# Side-chain replacements in a nanobody against a bacterial DUF4440 domain-containing protein

Target sequence: MKPAASPEDLHKLFVEALNLGDVDALVALYAFDGFLMARSGPARGIRAIRKALSEYVAMKPTIQLTTRRVVQAGDTALLLADWRFHGTTSDGGNVSTSGTSIEVARRQPDGSWCYLIDLPNGLD

Starting nanobody, numbered sequentially along the chain: QVQLQESGGGSVQAGGSLTLSCAASGYTNSTIYTGWFRQAPGKENEGVAAIYSKGGGTTYADSVKGRFTISRDNAKDTVYLRMNSLKPEDTAIYYCASKSYDPSTRKVGWYWGQGTQVTVSS

Folding the sequences together gives this model.
């Protein structure tokens, strides 16, 4: 999987990796010191983020995501997106949710972009 | 396949210094970064510092900026974490980890060492 060349690439790569169920590709989109407000609660750092993303992937998900806004200031960017998530719980129940995400992205020393803060449900 | 071995942990009084080493075997051009992570009792595993293979750039968690320095000796395939002005809050198991691309599988993955204990007493 190729690295994000721009902040908006993060949304495209996230959708691709989630729909393929590729946990390592998903985790690779986060800064080593990143934060994800997951459904299960806050996750800081690569191991916690991996655990949270694995729970999403276990639902055999699909996600649709539309980028609403990208505002870049130097090596920092703010991203907003609307998303729809569909999946299946282990007992066969359906999950169908949607929301508006807010992310802060950071340019890494190798020139690629990553999520530093990921709030899938914005301020909620 | 990258294998990582940490060393240099131990006990030190607050204000002291330690240097951790992470020796890599199987290191290749596919390494994206090598970094240090730490696990304190009752806390999440958190990133501390990383050094990138491309360009040699470094990044640090806010809690350690100005106190810790990450560096690399490419001839020895070893990454170092020099920890100065240690605080009791730095007490943790410190893990070395490498984010690497495996060309045979075309996937990114993380390779982790077994950890080394750092204990900082008041």
């Amino acid at each position: 999987m190729k690295p994000a060349a721009s902040p908006e690439d993060l949304h495209k790569l996230f959708v691709e990796a989630l729909n393929l169920g590729d946990v390592d590709a998903l985790v690779a989109l986060y800064a080593f010191d990143g934060f994800l407000m997951a459904r299960s609660g806050p996750a800081r750092g690569i191991r916690a983020i991996r655990k949270a993303l694995s729970e999403y992937v276990a639902m055999k998900p699909t996600i649709q995501l539309t980028t609403r806004r990208v505002v870049q200031a130097g090596d920092t960017a703010l991203l907003l997106a609307d998303w729809r998530f569909h999946g299946t719980t282990s007992d066969g129940g359906n999950v169908s949710t949607s929301g508006t995400s807010i992310e802060v992205a950071r340019r890494q020393p190798d020139g690629s972009w990553c999520y530093l803060i990921d709030l899938p449900n914005g301020l909620d | 396949q990258v294998q990582l071995q940490e060393s240099g942990g131990g006990s030190v009084q607050a204000g002291g210094s330690l240097t951790l080493s992470c020796a890599a075997s199987g290191y290749t051009n596919s390494t994206i970064y090598t970094g240090w992570f730490r696990q304190a009792p009752g806390k999440e595993n958190e990133g501390v510092a990383a050094i990138y293979s491309k360009g040699g750039g470094t990044t640090y968690a806010d809690s350690v900026k100005g106190r810790f320095t990450i560096s690399r000796d490419n001839a020895k395939d070893t990454v170092y974490l020099r920890m100065n002005s240690l605080k009791p809050e730095d007490t943790a198991i410190y893990y070395c980890a490498s984010k690497s691309y495996d060309p045979s599988t075309r996937k990114v993955g993380w390779y982790w060492g077994q950890g080394t204990q750092v204990t900082v007493s008041s």

All structures and effects described here are a model's predictions and have not been verified by measurement.

1. What does G57A do in CDR2? The variant is expected to be a weaker binder. Gly57 only grazes the target's Pro109, whereas alanine packs against it. The added contact does not pay, perhaps because this spot needs glycine's small size or backbone freedom.

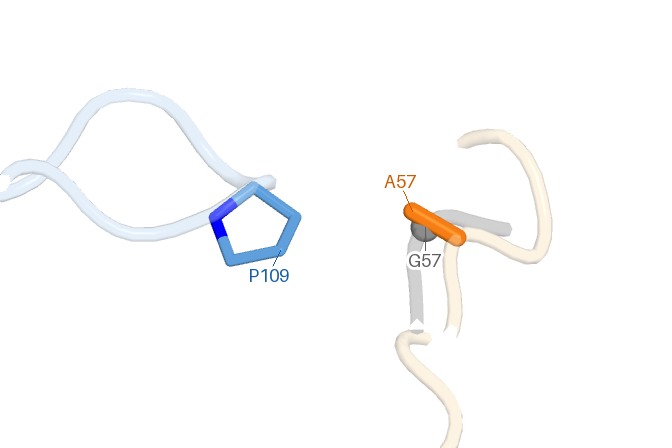
G57A beside the target's Pro109, with the old side chain gray, the new one orange and target residues blue. Dashes in these pictures mark polar contacts in a single prediction; a bond that most other predictions lack is treated as absent in the text.

2. How do A50I and Y52T fare together in CDR2? They are expected to hurt. Ile50 packs against the target's Phe32 and Pro109, but Thr52 loses tyrosine's hydrogen bond and packing with Gln108. Elsewhere, the binder's Tyr33 gains a hydrogen bond to target Asp110, while its Trp110 leaves Val27 and Ala28. Either replacement could be responsible.

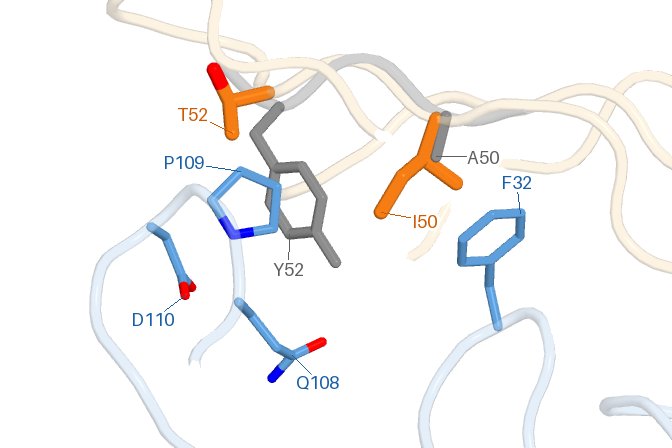
A50I and Y52T with the target's Phe32, Gln108, Pro109 and Asp110.

3. What about T34I in CDR1 with K99F in CDR3? Predicted binding is about unchanged. Position 34 has no steady target contact either way. Phe99 still packs on the target's Ala28 but cannot make lysine's hydrogen bond to its backbone. A new contact between the binder's Val108 and target Asp24 may compensate.

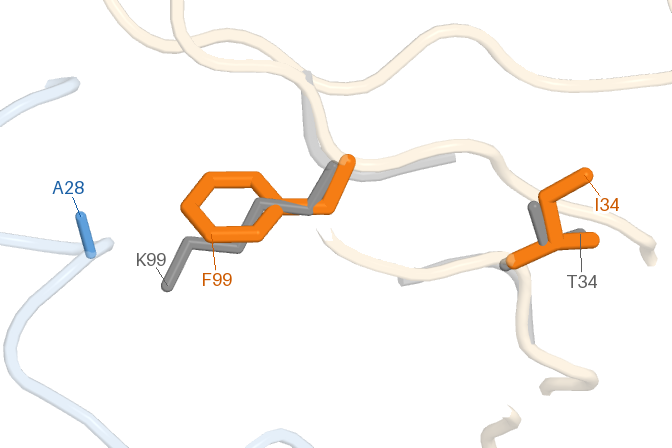
T34I and K99F with the target's Ala28.

4. What happens with G57I? This variant is expected to be a much weaker binder. Isoleucine packs on the target's Pro109, but the binder's Tyr52 loses target Asp110 and its Trp110 loses Ala28. The branched side chain may push the binder out of place.

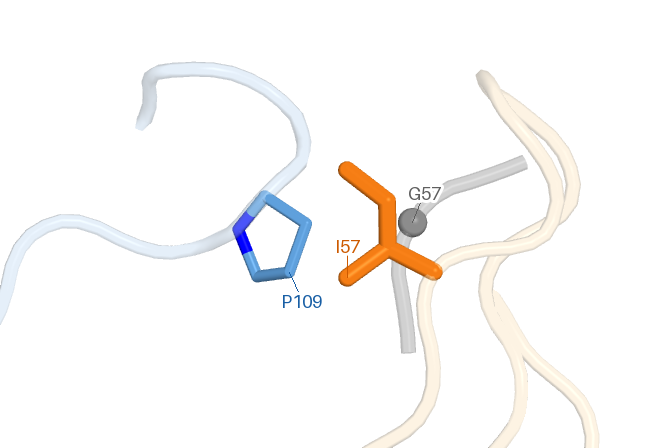
G57I beside the target's Pro109.

5. How does Y33F in CDR1 combine with T59Q in CDR2? The pair is expected to hurt. Gln59 keeps threonine's contact with the target's Phe32, reaches Pro109 and hydrogen-bonds to Gln108. Phe33, lacking the hydroxyl, loses a faint contact with Ile46, and the binder's Trp110 leaves Ala28. The two replacements' effects cannot be separated.

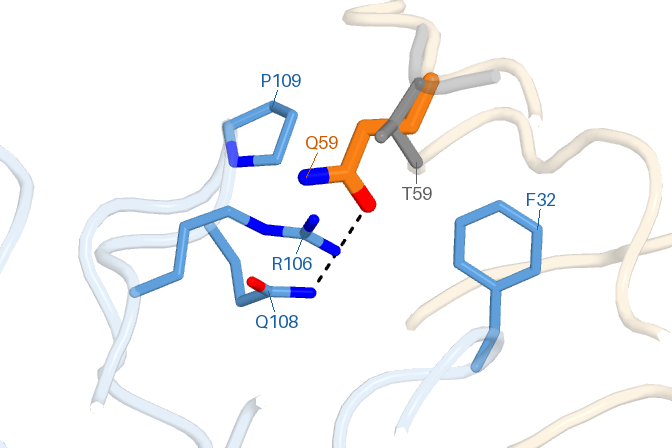
T59Q with the target's Phe32, Arg106, Gln108 and Pro109.

6. Does T58V in CDR2 matter? It is expected to make little difference. Threonine and valine are similar in shape and both only brush the target's Pro109, so the hydroxyl seems dispensable. The starting design remains the parent sequence.

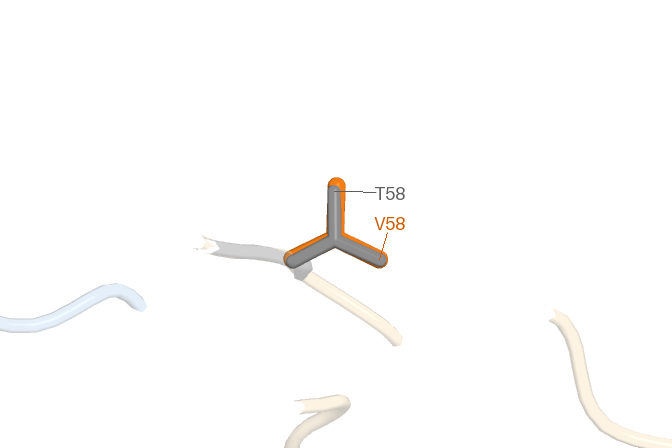
T58V, with no target residue close enough to be drawn.

7. What is the effect of Y33W? Much weaker binding is expected. Tyr33 lies at the edge of the target's Phe32 and Ile46, and with tryptophan the model finds no reliable binding arrangement. The double ring may not fit.

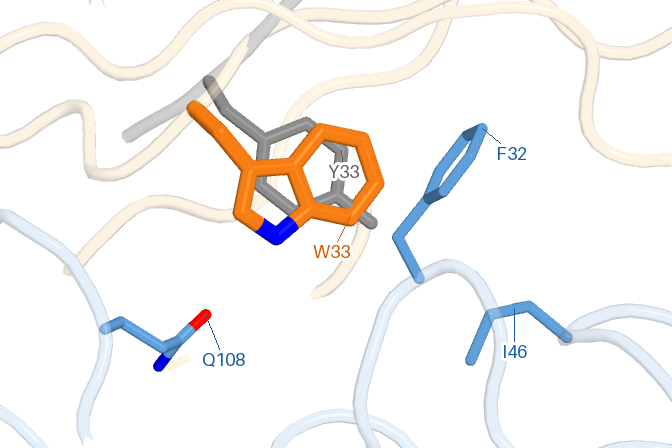
Y33W with the target's Phe32, Ile46 and Gln108.

8. How do Y52D and T59N fare? They are expected to hurt greatly, and the complex cannot be placed with confidence. Asp52 removes the ring that lies across the target's Gln108, Pro109 and Asp110, and could repel that last residue. Asn59 may contribute by putting an amide beside the target's Phe32.

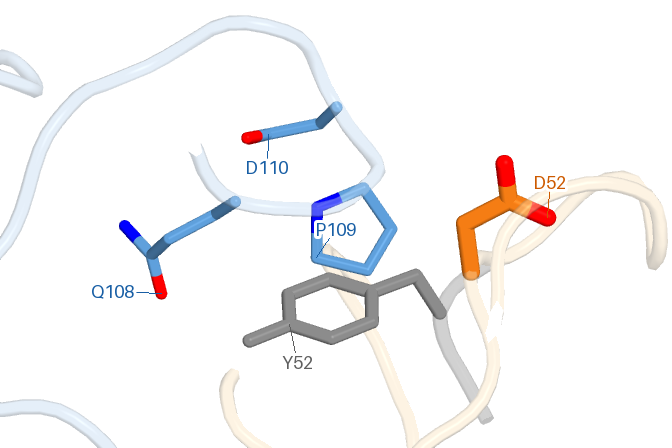
Y52D with the target's Gln108, Pro109 and Asp110.

9. What does A50M do? The variant is expected to be a far weaker binder. Ala50 just reaches the target's Phe32, while methionine yields no dependable complex. Together with the isoleucine variant, this suggests there is little spare room.

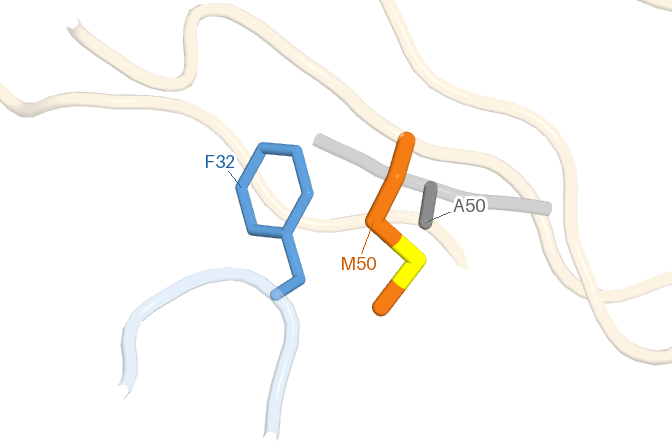
A50M beside the target's Phe32.

10. What about T59A? It is expected to help, and this variant becomes the parent sequence. Alanine still packs on the target's Phe32, and the binder's framework residue Glu44 gains contact with Ala43. A small nonpolar group may sit against the ring more comfortably than threonine, glutamine or asparagine.

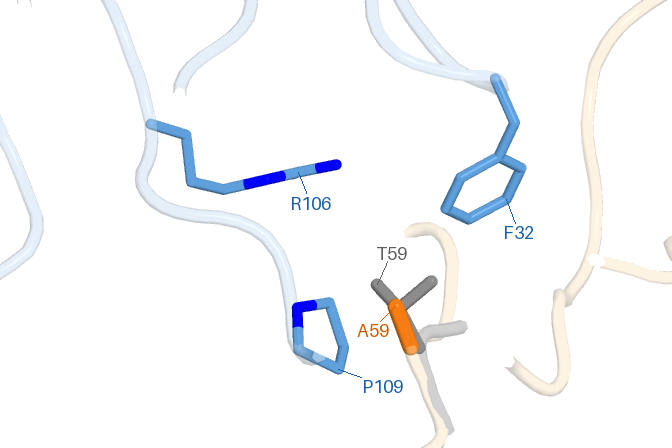
T59A with the target's Phe32, Arg106 and Pro109.

11. How does G57I behave alongside Ala59? It is expected to hurt greatly here too. Isoleucine packs on the target's Pro109, and Tyr52 again loses target Asp110. New contacts from the binder's Lys54 to Asp110 and Tyr95 to Arg47 do not make up for the replacement.

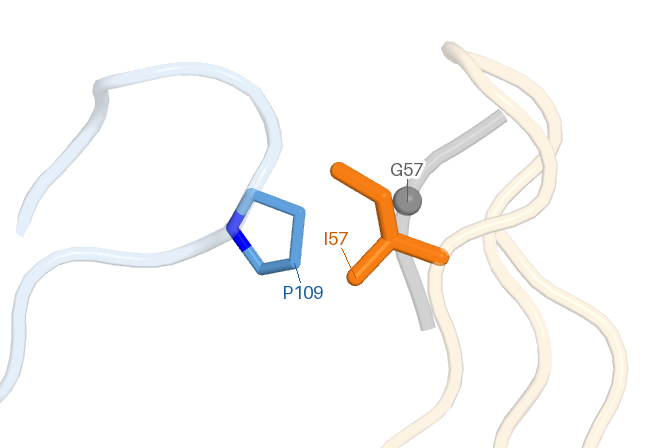
G57I beside the target's Pro109.

12. What follows from W110Y in CDR3? The variant is expected to bind about as well as the parent sequence, which keeps Trp110. Tyrosine loses the target's Ala28 but holds Val27 and Ile46, so a single ring seems enough for this hydrophobic patch.

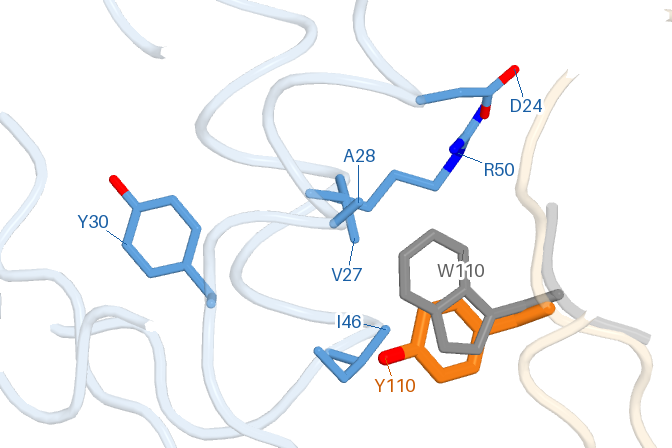
W110Y with the target's Asp24, Val27, Ala28, Tyr30, Ile46 and Arg50.

13. What does Y52H do? It is expected to make a much weaker binder, with no trustworthy arrangement on the target. Histidine is aromatic, but smaller and more polar than tyrosine, and probably covers the target's Gln108 to Asp110 loop poorly.

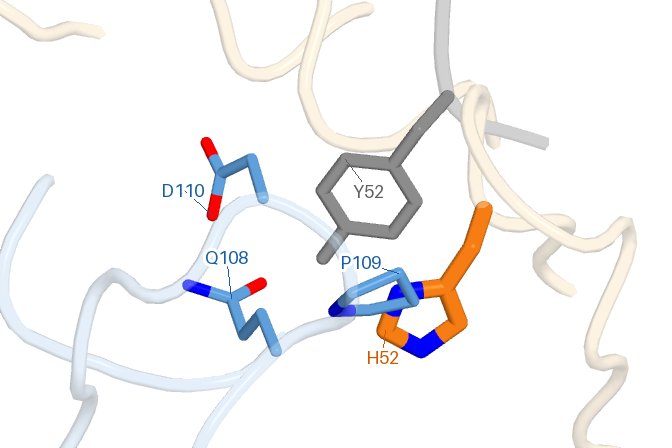
Y52H with the target's Gln108, Pro109 and Asp110.

14. How does Y52T pair with V108N in CDR3? A large loss of binding is expected, and the model settles on no convincing complex. Thr52 removes the ring from the target's Pro109 loop, while Asn108 makes a nonpolar contact with Ala28 polar. Both could contribute.

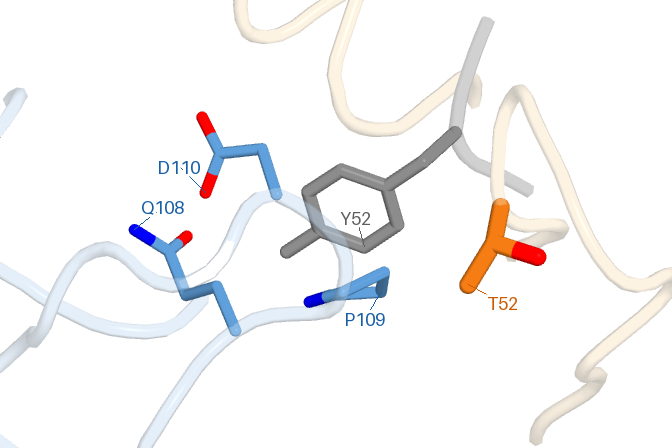
Y52T with the target's Gln108, Pro109 and Asp110.

15. What happens with Y52W? This variant is expected to be a stronger binder and becomes the parent sequence. Tryptophan packs on the target's Gln108, Pro109 and Asp110 without tyrosine's hydrogen bond, and a salt bridge from the binder's Lys107 to target Asp22 also disappears. Given the smaller residues tried here, broad ring coverage appears to matter more than the hydrogen bond.

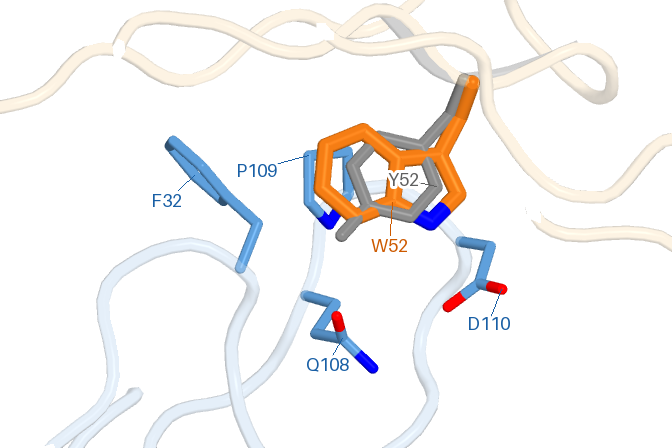
Y52W with the target's Phe32, Gln108, Pro109 and Asp110.

16. What do I32V in CDR1 and V108W do together? They are expected to help, and both enter the parent sequence. Position 32 still only grazes the target's Asp110. Where Val108 packs on Ala28 alone, Trp108 also covers the target's Pro3, Asp24 and Ala25 and hydrogen-bonds to the Met1 backbone. The binder's Tyr101 gains Lys2 and Pro3, and its Arg106 forms a backbone hydrogen bond with Met1. Engaging the target's N-terminus plausibly explains the gain, though neither replacement is tested alone.

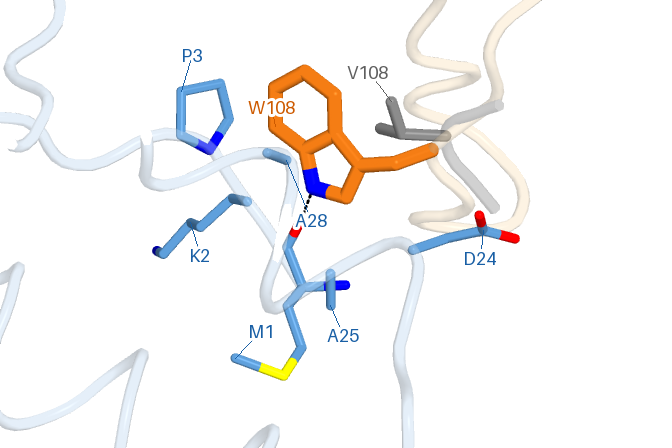
V108W with the target's Met1, Lys2, Pro3, Asp24, Ala25 and Ala28.

17. What is the effect of V32H? Binding is expected to be much weaker. Histidine gains a hydrogen bond to the target's Asp110, but the binder's Lys99 loses its bond to Ala28, Glu44 leaves Ala43 and Tyr101 leaves Met1. One new bond may come at the price of shifting the whole binder.

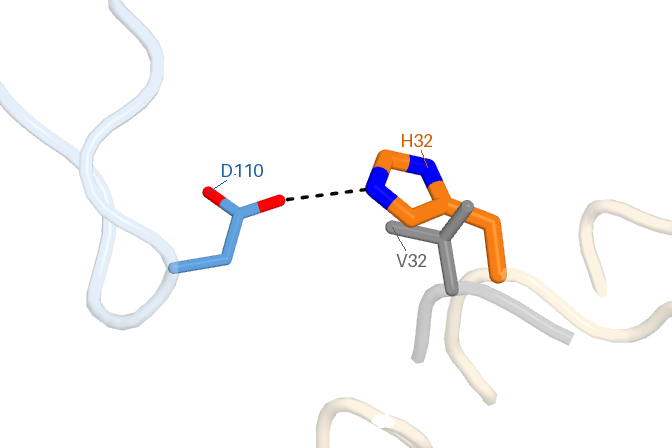
V32H beside the target's Asp110.

18. How does V32A fare with Y101N in CDR3? The pair is expected to hurt greatly. Ala32 no longer reaches the target's Asp110, and Asn101 gives up tyrosine's packing on Met1, Lys2 and Pro3. The binder's Arg106 loses its bond to Met1, though it also escapes the like charge of Lys2, and Glu44 leaves Ala43. Losing the ring is a likely cause, but alanine may share the blame.

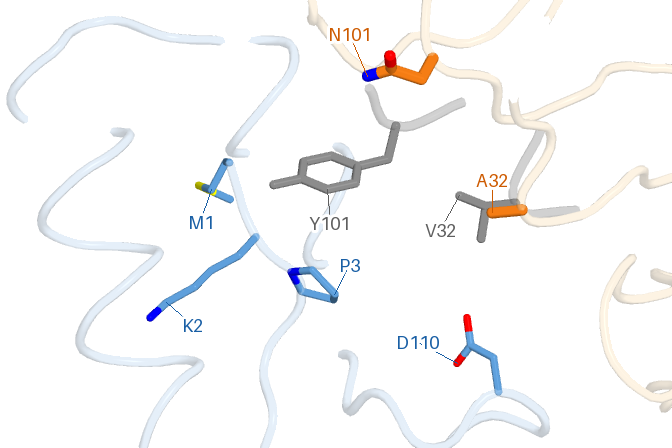
V32A and Y101N with the target's Met1, Lys2, Pro3 and Asp110.

The best design carries I32V, Y52W, T59A and V108W. It has a confidently modelled interface and is expected to be a much stronger binder than the starting nanobody.

Final sequence: QVQLQESGGGSVQAGGSLTLSCAASGYTNSTVYTGWFRQAPGKENEGVAAIWSKGGGTAYADSVKGRFTISRDNAKDTVYLRMNSLKPEDTAIYYCASKSYDPSTRKWGWYWGQGTQVTVSS

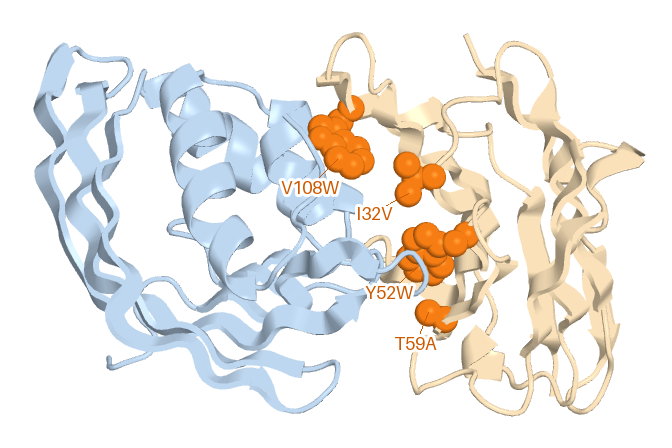
The final complex, with the target pale blue, the binder pale orange and side chains that differ from the start as orange spheres.

The predictions favor large aromatic side chains at the binder's position 52, over the target's Gln108 to Asp110 loop, and at 108 and 101, against its N-terminus, although the latter two are changed only in pairs. At binder position 110, tryptophan or tyrosine suits the target's Val27 and Ile46. The framework residues Phe37, Glu44, Asn45 and Trp112, never varied, supply contacts with the target's Phe32 and its Ala43 to Arg47 stretch.

Around the target's Phe32 and Pro109, the predictions favor small residues: alanine at binder positions 50 and 59, and glycine at 57. They support keeping Tyr33 and a medium-sized aliphatic residue at 32. They argue against added bulk at 33, 50 or 57, smaller polar residues at 52, and new hydrogen bonds that come at the cost of contacts elsewhere.